The starting design is a 93-residue minibinder, and its target is a DUF1330 domain-containing protein from Pseudomonadota.

Target sequence: MTAYLIVYRETPVTDPEAIAEYSRRNQENAPASQAQFSVVPRVVYGKAEGLEGPTPDGVVMLEFPTVEAARGWYESEAYQQAIPFRLKAAKWRVVLVEGLG

Starting design: NLAALAGDKLYVVLKLEDENDPDKEARVIFEVDLSGNIPKVDVTIYGDIDDFDGVTEDDVRNAEIEVEREGNTIKVKVKLGSREIEMTLTQYY

Predicted structure:
Amino acid sequence: MTAYLIVYRETPVTDPEAIAEYSRRNQENAPASQAQFSVVPRVVYGKAEGLEGPTPDGVVMLEFPTVEAARGWYESEAYQQAIPFRLKAAKWRVVLVEGLG
Amino acid sequence: NLAALAGDKLYVVLKLEDENDPDKEARVIFEVDLSGNIPKVDVTIYGDIDDFDGVTEDDVRNAEIEVEREGNTIKVKVKLGSREIEMTLTQYY
């Protein structure tokens, strides 16, 4: 079953240097992550409209072939080392959800 | 030097250093709002920008920033007086 990681940035960025370091690490690690976990970005900060409640400041949706691949990516050493910079930069909500296919 | 695109905001972080004076450094943060047709730039300066190799505080505050987006690749040019800094980044997440 496909799986999705849906990332909501719920505030503006308050630490530009932290978000920039997070971005640098992600760019460095992306080829290996795509090769190992088959991650496919489906939404990367596309324009969003909050139909109920406040509009999140950004939305990212990543597709994986399985829940195990999604969890493996999230728990990978490279991504775990990047997370503190993301958390310093804004407030977030991250959801791993199983898809239909 | 670093950059991140996070939604309609591009963050550019520059470190200005003087190789002849290691105690002299500054950091400049450009926050570029790309939501409109004309980028809107907000500048924050940390440290003393008192002529880093011909770049003045006025040059930094009046910097020209050009952004070209092709797919998920973003090319950024920052003109600081007579100096030009180029960065390319790919938006993965």

The binder lays its strands against a helical stretch of the target. From its first strand, Leu2 rests on target Ala20 and Arg24, Ala4 on Ile19 and Ala20, and Ala6 on Tyr45. Binder Tyr11, Val13, Arg27 and Ile29 gather around target Pro16 and Glu17, while the binder's tail ends with Tyr93 against target Asn26, Leu62 and Trp73. All structures and effects described here are model predictions, untested by experiment. Each trial is compared with the reference, the best design up to that point.

Q: What happens when the binder takes Ile29Leu and Leu89Ala together?

A: The modelled interaction gets much weaker, and the variant has no reliable placement on the target. Ile29, in the third strand, lies against target Pro16 and Glu17, whereas Leu89 only grazes target Gln27. Moving a branch could spoil the first fit, and shortening Leu89 could loosen the binder's fold, but the trial cannot separate these effects.

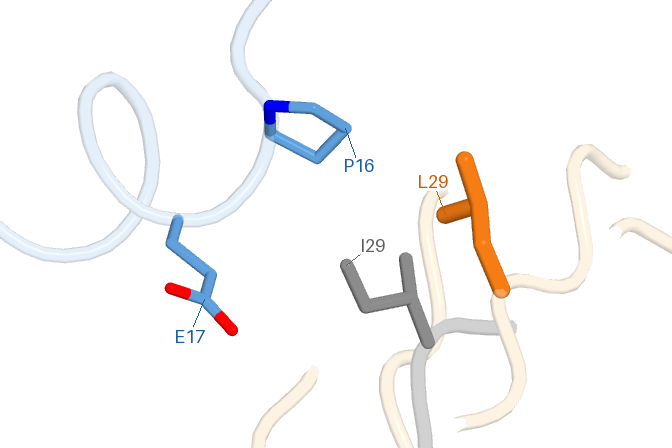
Ile29Leu is shown beside target Pro16 and Glu17, with the old side chain gray, the new one orange and target residues blue. These views use one predicted model apiece and draw its polar contacts as dashes; some don't hold up in repeat predictions, and the text doesn't count them.

Q: How does the binder fare with Ala4Arg and Ala6Lys in its first strand?

A: The predicted interaction weakens sharply, leaving no trustworthy pose. Ala4 sits against target Ile19 and Ala20, and Ala6 touches Tyr45 while its backbone hydrogen-bonds to target Arg9. Long, positive side chains plausibly suit this largely nonpolar patch poorly, especially beside an arginine, though either substitution could be responsible.

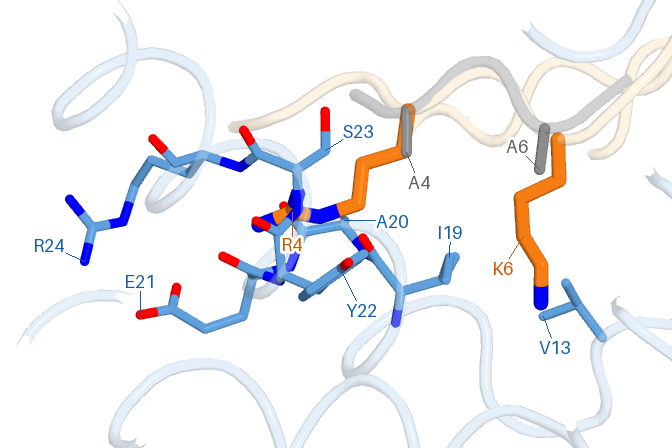
Ala4Arg and Ala6Lys are overlaid on the earlier design's pose, near target Ile19, Ala20 and Ser23.

Q: What does Tyr93Phe do at the end of the binder's tail?

A: It weakens the modelled interaction. Phenylalanine keeps the contacts with target Asn26, Leu62 and Trp73 and also reaches Val60, so lost packing is not the explanation. The missing hydroxyl may matter at this partly polar site, although no specific hydrogen bond accounts for that.

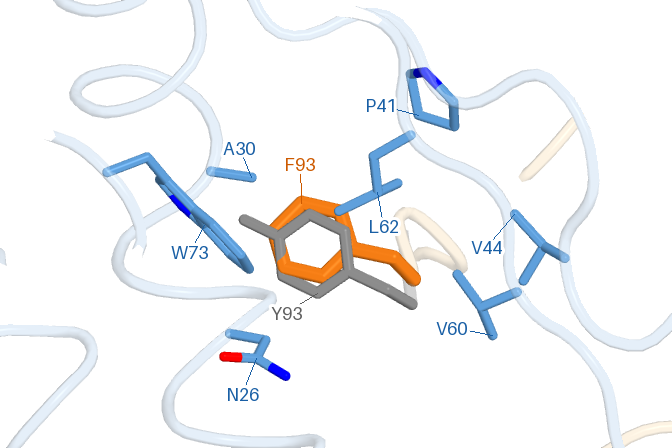
Tyr93Phe appears among target Asn26, Val60, Leu62 and Trp73.

Q: And Leu5Ile, in the binder's first strand?

A: The modelled interaction is weaker, and the pose becomes uncertain. Leu5 only brushes target Tyr45, so direct contacts say little here. Branching closer to the backbone might disturb how the strand presents its neighboring residues.

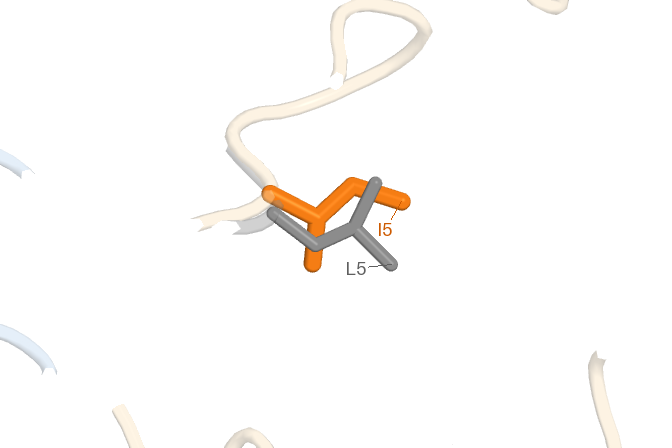
Leu5Ile is shown with no target residue near enough to draw.

Q: What comes of Ala6Leu on its own?

A: The modelled interaction gets stronger. Binder Ala6 offers a methyl group to target Tyr45 and a backbone hydrogen bond to Arg9. Leucine gives up that bond but packs against Arg9, Ile19 and Tyr45, apparently filling nonpolar space that alanine leaves open. This variant becomes the reference.

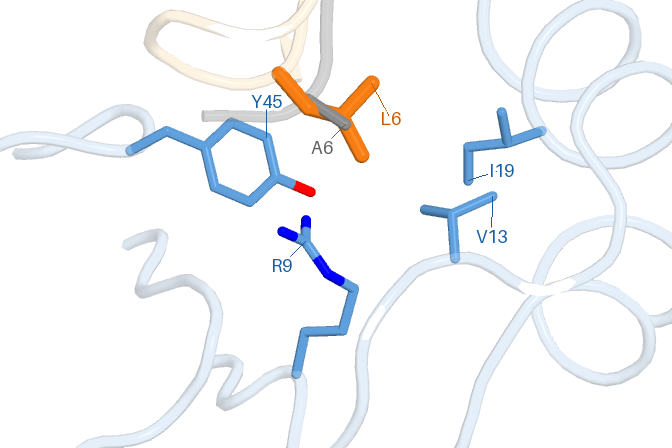
Ala6Leu is seen with target Arg9, Val13, Ile19 and Tyr45.

Q: What if the binder combines Leu6Ala with Arg27Leu?

A: A much weaker interaction is predicted, with no dependable pose. Alanine withdraws the side chain that reaches target Arg9 and Ile19, and leucine cannot form the salt bridge that binder Arg27 makes with target Glu17. Since the starting design docks with Ala6, the lost charge probably adds to the damage.

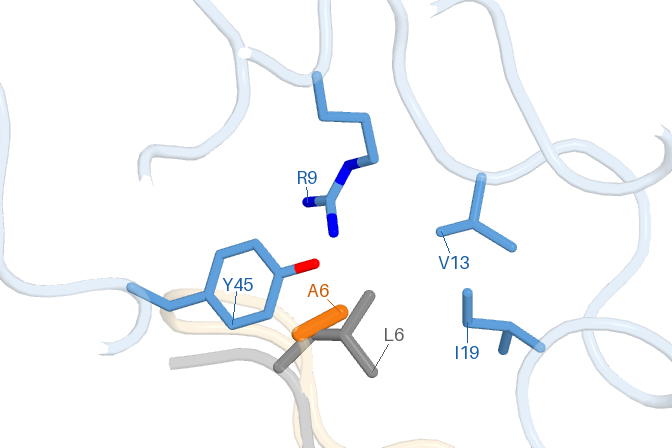
Leu6Ala is shown near target Arg9, Ile19 and Tyr45.

Q: How does Val13Thr, in the binder's second strand, turn out?

A: The modelled interaction becomes far weaker. Threonine touches target Glu17 just as valine does, but binder Arg27 stops packing against that glutamate. Exchanging a methyl for a hydroxyl may unsettle this cluster, though the contact changes look small for so large an effect.

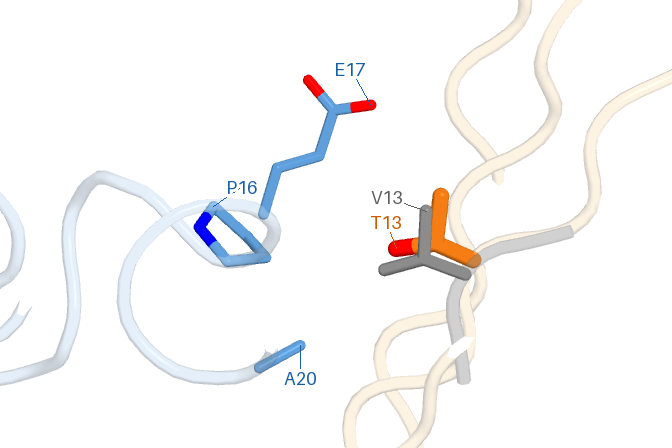
Val13Thr sits beside target Pro16, Glu17 and Ala20.

Q: What is the effect of Val60Ala in the binder's helix?

A: The modelled interaction is essentially unchanged. Neither side chain makes lasting contact with the target, which fits a position away from the interface. Binder Gln91 loses touch with target Val44 at no evident cost, and the reference stays as it is.

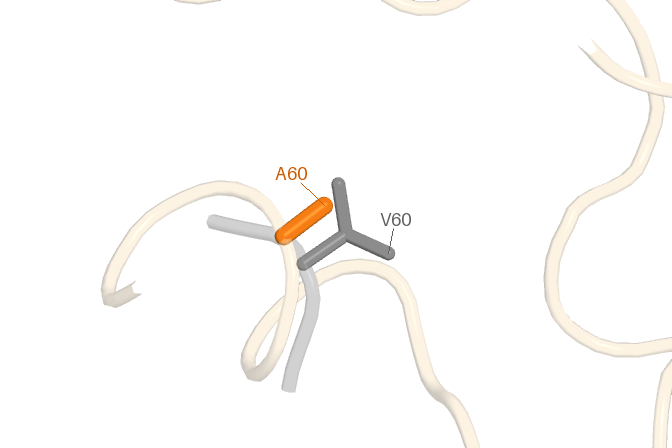
Val60Ala is shown with no target residue within drawing range.

Q: What about Arg27Lys together with Asn72Arg in the binder?

A: The pair strengthens the modelled interaction. Lys27 preserves the salt bridge to target Glu17, though with less packing than arginine. In a binder loop, Arg72 just reaches target Pro41, where asparagine has no stable contact. These changes do not show which substitution helps, and both pass into the new reference.

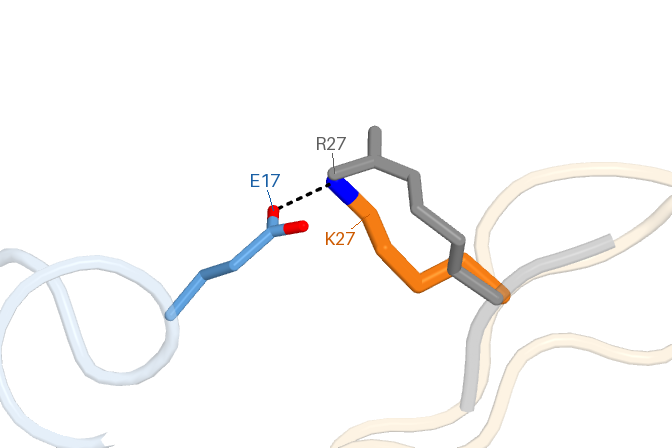
Arg27Lys is drawn with target Glu17.

Q: How do Leu2Met and Tyr93Arg, at opposite ends of the binder, work out?

A: Together they make the predicted interaction weaker. Met2 covers the same target residues as leucine: Ala20, Glu21 and Arg24. Arg93 hydrogen-bonds to target Ser33 and still meets Leu62 and Trp73, but leaves Asn26, while binder Val13 slips off Glu17. A charged group may be a poor replacement for a ring beside those nonpolar residues, although methionine could share the blame.

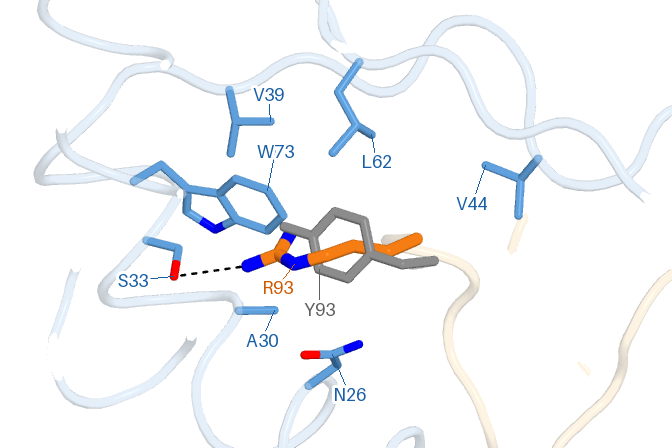
Tyr93Arg is shown among target Asn26, Ser33, Leu62 and Trp73.

Q: What follows from Lys9Glu and Leu89Phe in the binder?

A: The modelled interaction gets much stronger. Binder Lys9 has no steady partner, whereas Glu9 forms a salt bridge with target Arg9. Phe89, like leucine, only skims target Gln27. Elsewhere, binder Glu31 meets target Pro16, and Gln91 trades its contact with Val44 for a hydrogen bond to Ser23. The new charge pairing is an appealing explanation, but neither substitution is tested alone. Both are carried forward in the reference.

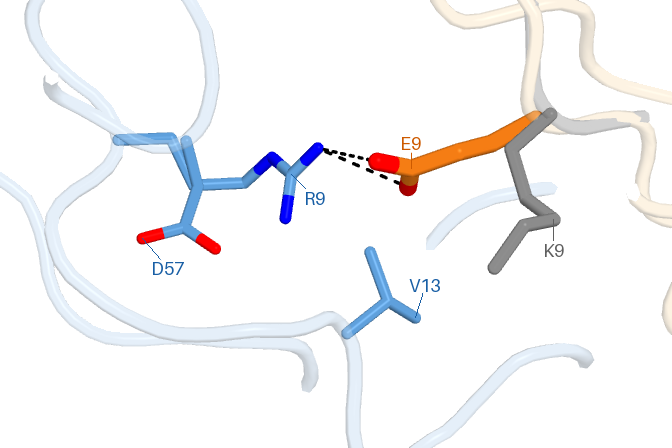
Lys9Glu appears with target Arg9, Val13 and Asp57.

Q: What does Leu6Phe do in the binder's first strand?

A: The interaction weakens in the model. The ring touches target Ile19 and Tyr45, as leucine does in the current reference, but its neighbors suffer. Binder Leu2 leaves target Glu21, Ala4 leaves Ile19, and Ala3 loses a backbone hydrogen bond to Ser23. The bulkier group seems to nudge the strand away from the helix.

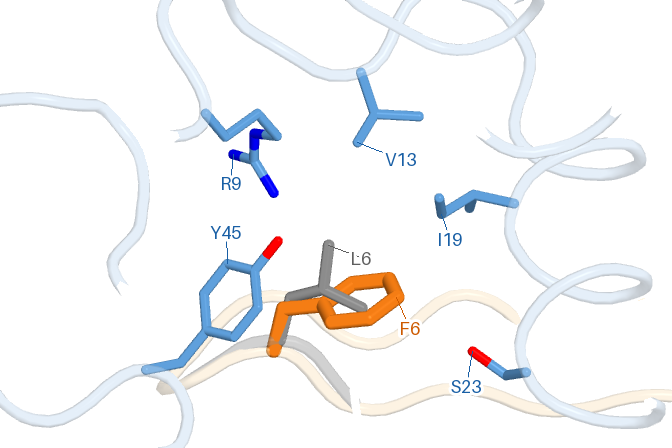
Leu6Phe is seen near target Arg9, Ile19, Ser23 and Tyr45.

Q: And Ala4Glu, in the same binder strand?

A: The modelled interaction is far weaker. Glu4 rests on target Ser23 and hydrogen-bonds to it, but abandons alanine's contact with Ile19. Binder Ala3 loses its own bond to Ser23, Leu6 comes off Ile19, and binder Glu9 ends up near the like-charged target Asp57. The position probably needs a small side chain for the strand to lie close.

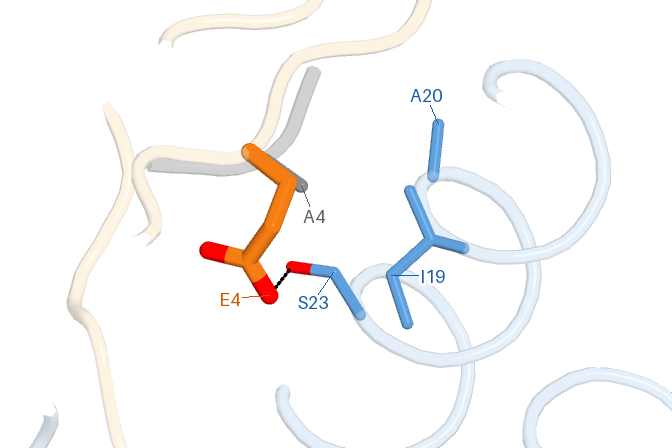
Ala4Glu is shown against target Ile19, Ala20 and Ser23.

Q: What happens when Leu6Ala accompanies Tyr93Phe in the binder?

A: The predicted interaction loses a great deal of strength. Ala6 retains target Tyr45 but no longer reaches Ile19. Phe93 lies against target Val60, Leu62 and Trp73, and its backbone hydrogen-bonds to Tyr22 and Asn26. However, binder Glu9 loses its salt bridge and Gln91 its bond to target Ser23. Earlier single substitutions favor Leu6 and Tyr93, so both changes likely contribute.

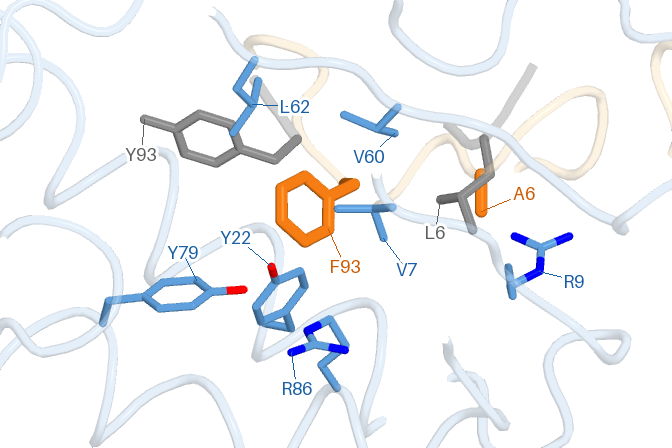
Tyr93Phe and Leu6Ala are drawn with target residues including Arg9, Tyr22, Val60 and Leu62.

Q: How does the binder respond to Lys27Tyr with Tyr92Phe?

A: With a much weaker modelled interaction. Tyr27 finds no stable contact, so the salt bridge to target Glu17 disappears. Phe92 keeps tyrosine's packing on target Gln27 and Ala30, yet binder Thr90 and Gln91 lose their hydrogen bonds to Gln27 and Ser23. Removing the positive charge is a plausible cause, but the loosened tail may matter too.

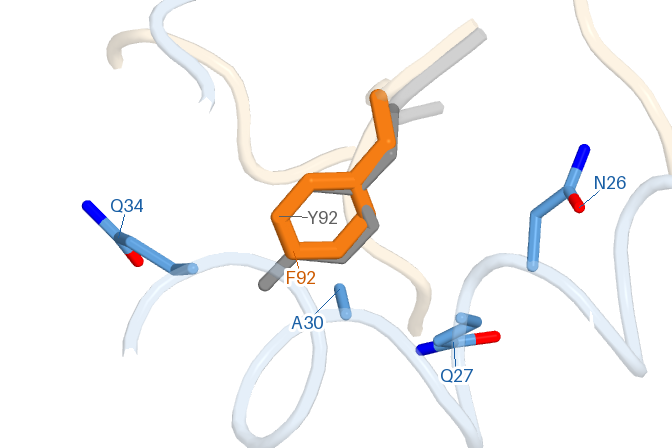
Tyr92Phe lies near target Asn26, Gln27, Ala30 and Gln34.

Q: What is the result of Leu2Tyr near the start of the binder?

A: The modelled interaction gets weaker. Tyrosine covers target Ala20, Glu21 and Arg24 just as leucine does, while binder Thr90 loses its backbone hydrogen bond to target Gln27. The larger ring may shift the binder enough to disturb its tail.

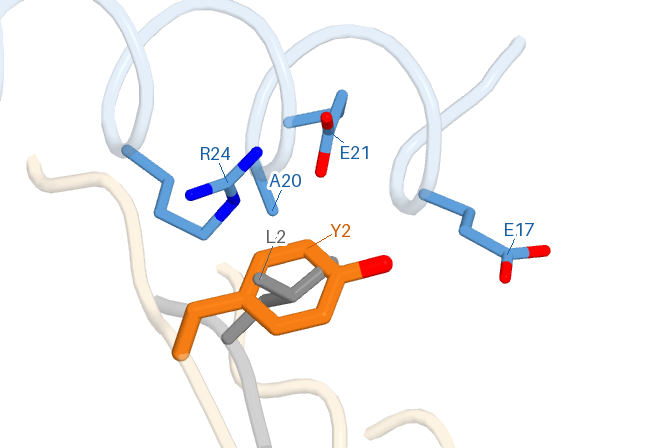
Leu2Tyr is shown beside target Glu17, Ala20, Glu21 and Arg24.

Q: And if the binder carries Leu2Tyr along with Leu6Met?

A: The predicted interaction is then much weaker. Tyr2 keeps leucine's partners, and Met6 extends beyond target Ile19 and Tyr45 to Arg9 and Val13. The binder's tail picks up packing on target Val44 and Gln34 but loses its hydrogen bonds to Gln27 and Ser23. The drop exceeds that with Leu2Tyr alone, suggesting that flexible methionine adds a cost here despite its wider reach.

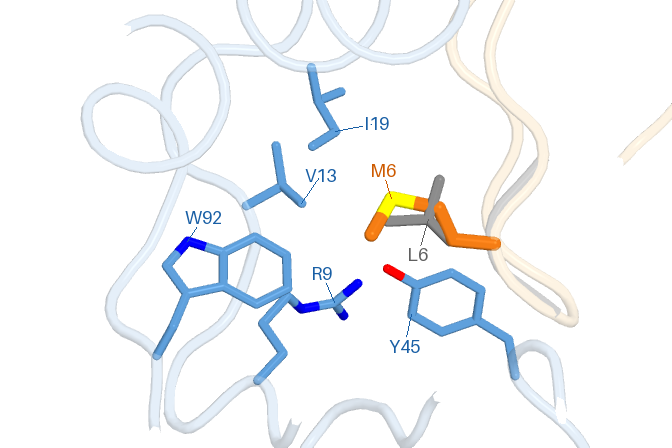
Leu6Met appears with target Arg9, Val13, Ile19 and Tyr45.

The best design overall is the reference established by Lys9Glu and Leu89Phe, which also carries Ala6Leu, Arg27Lys and Asn72Arg. Its modelled interaction is much stronger than the starting design's, and its interface is predicted with confidence.

Final design: NLAALLGDELYVVLKLEDENDPDKEAKVIFEVDLSGNIPKVDVTIYGDIDDFDGVTEDDVRNAEIEVEREGRTIKVKVKLGSREIEMTFTQYY

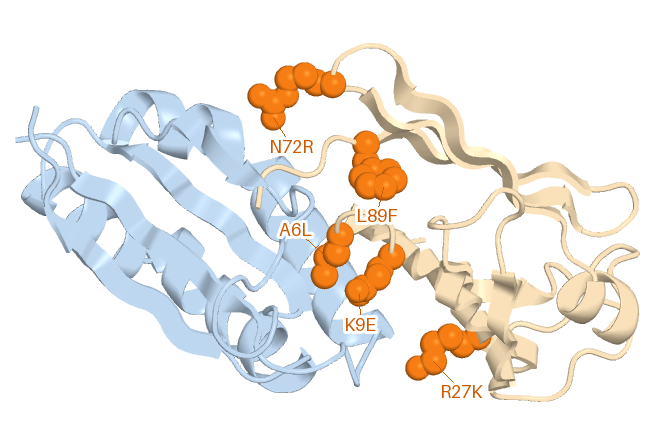
The final complex shows the target in pale blue and the binder in pale orange, with side chains that differ from the start as orange spheres.

Against this target, the predictions favor a first strand that lies close to the helix, with leucine at binder position 2 over target Ala20, Glu21 and Arg24, a small alanine at 4 against Ile19, and leucine at 6 between Ile19 and Tyr45. They also favor complementary charges, positive at binder position 27 for target Glu17 and probably negative at 9 for target Arg9, with nonpolar valine at binder position 13 beside Glu17. In the tail, tyrosine is preferred at 93 against target Asn26, Leu62 and Trp73, and the best design keeps hydrogen bonds from Thr90 and Gln91 to target Gln27 and Ser23.

The predictions argue against aromatic rings at binder positions 2 and 6, long charged side chains at 4, and loss of the charge at 27. Even conservative swaps such as Leu5Ile and Val13Thr can be costly, and a new contact is a poor bargain when it displaces existing ones nearby.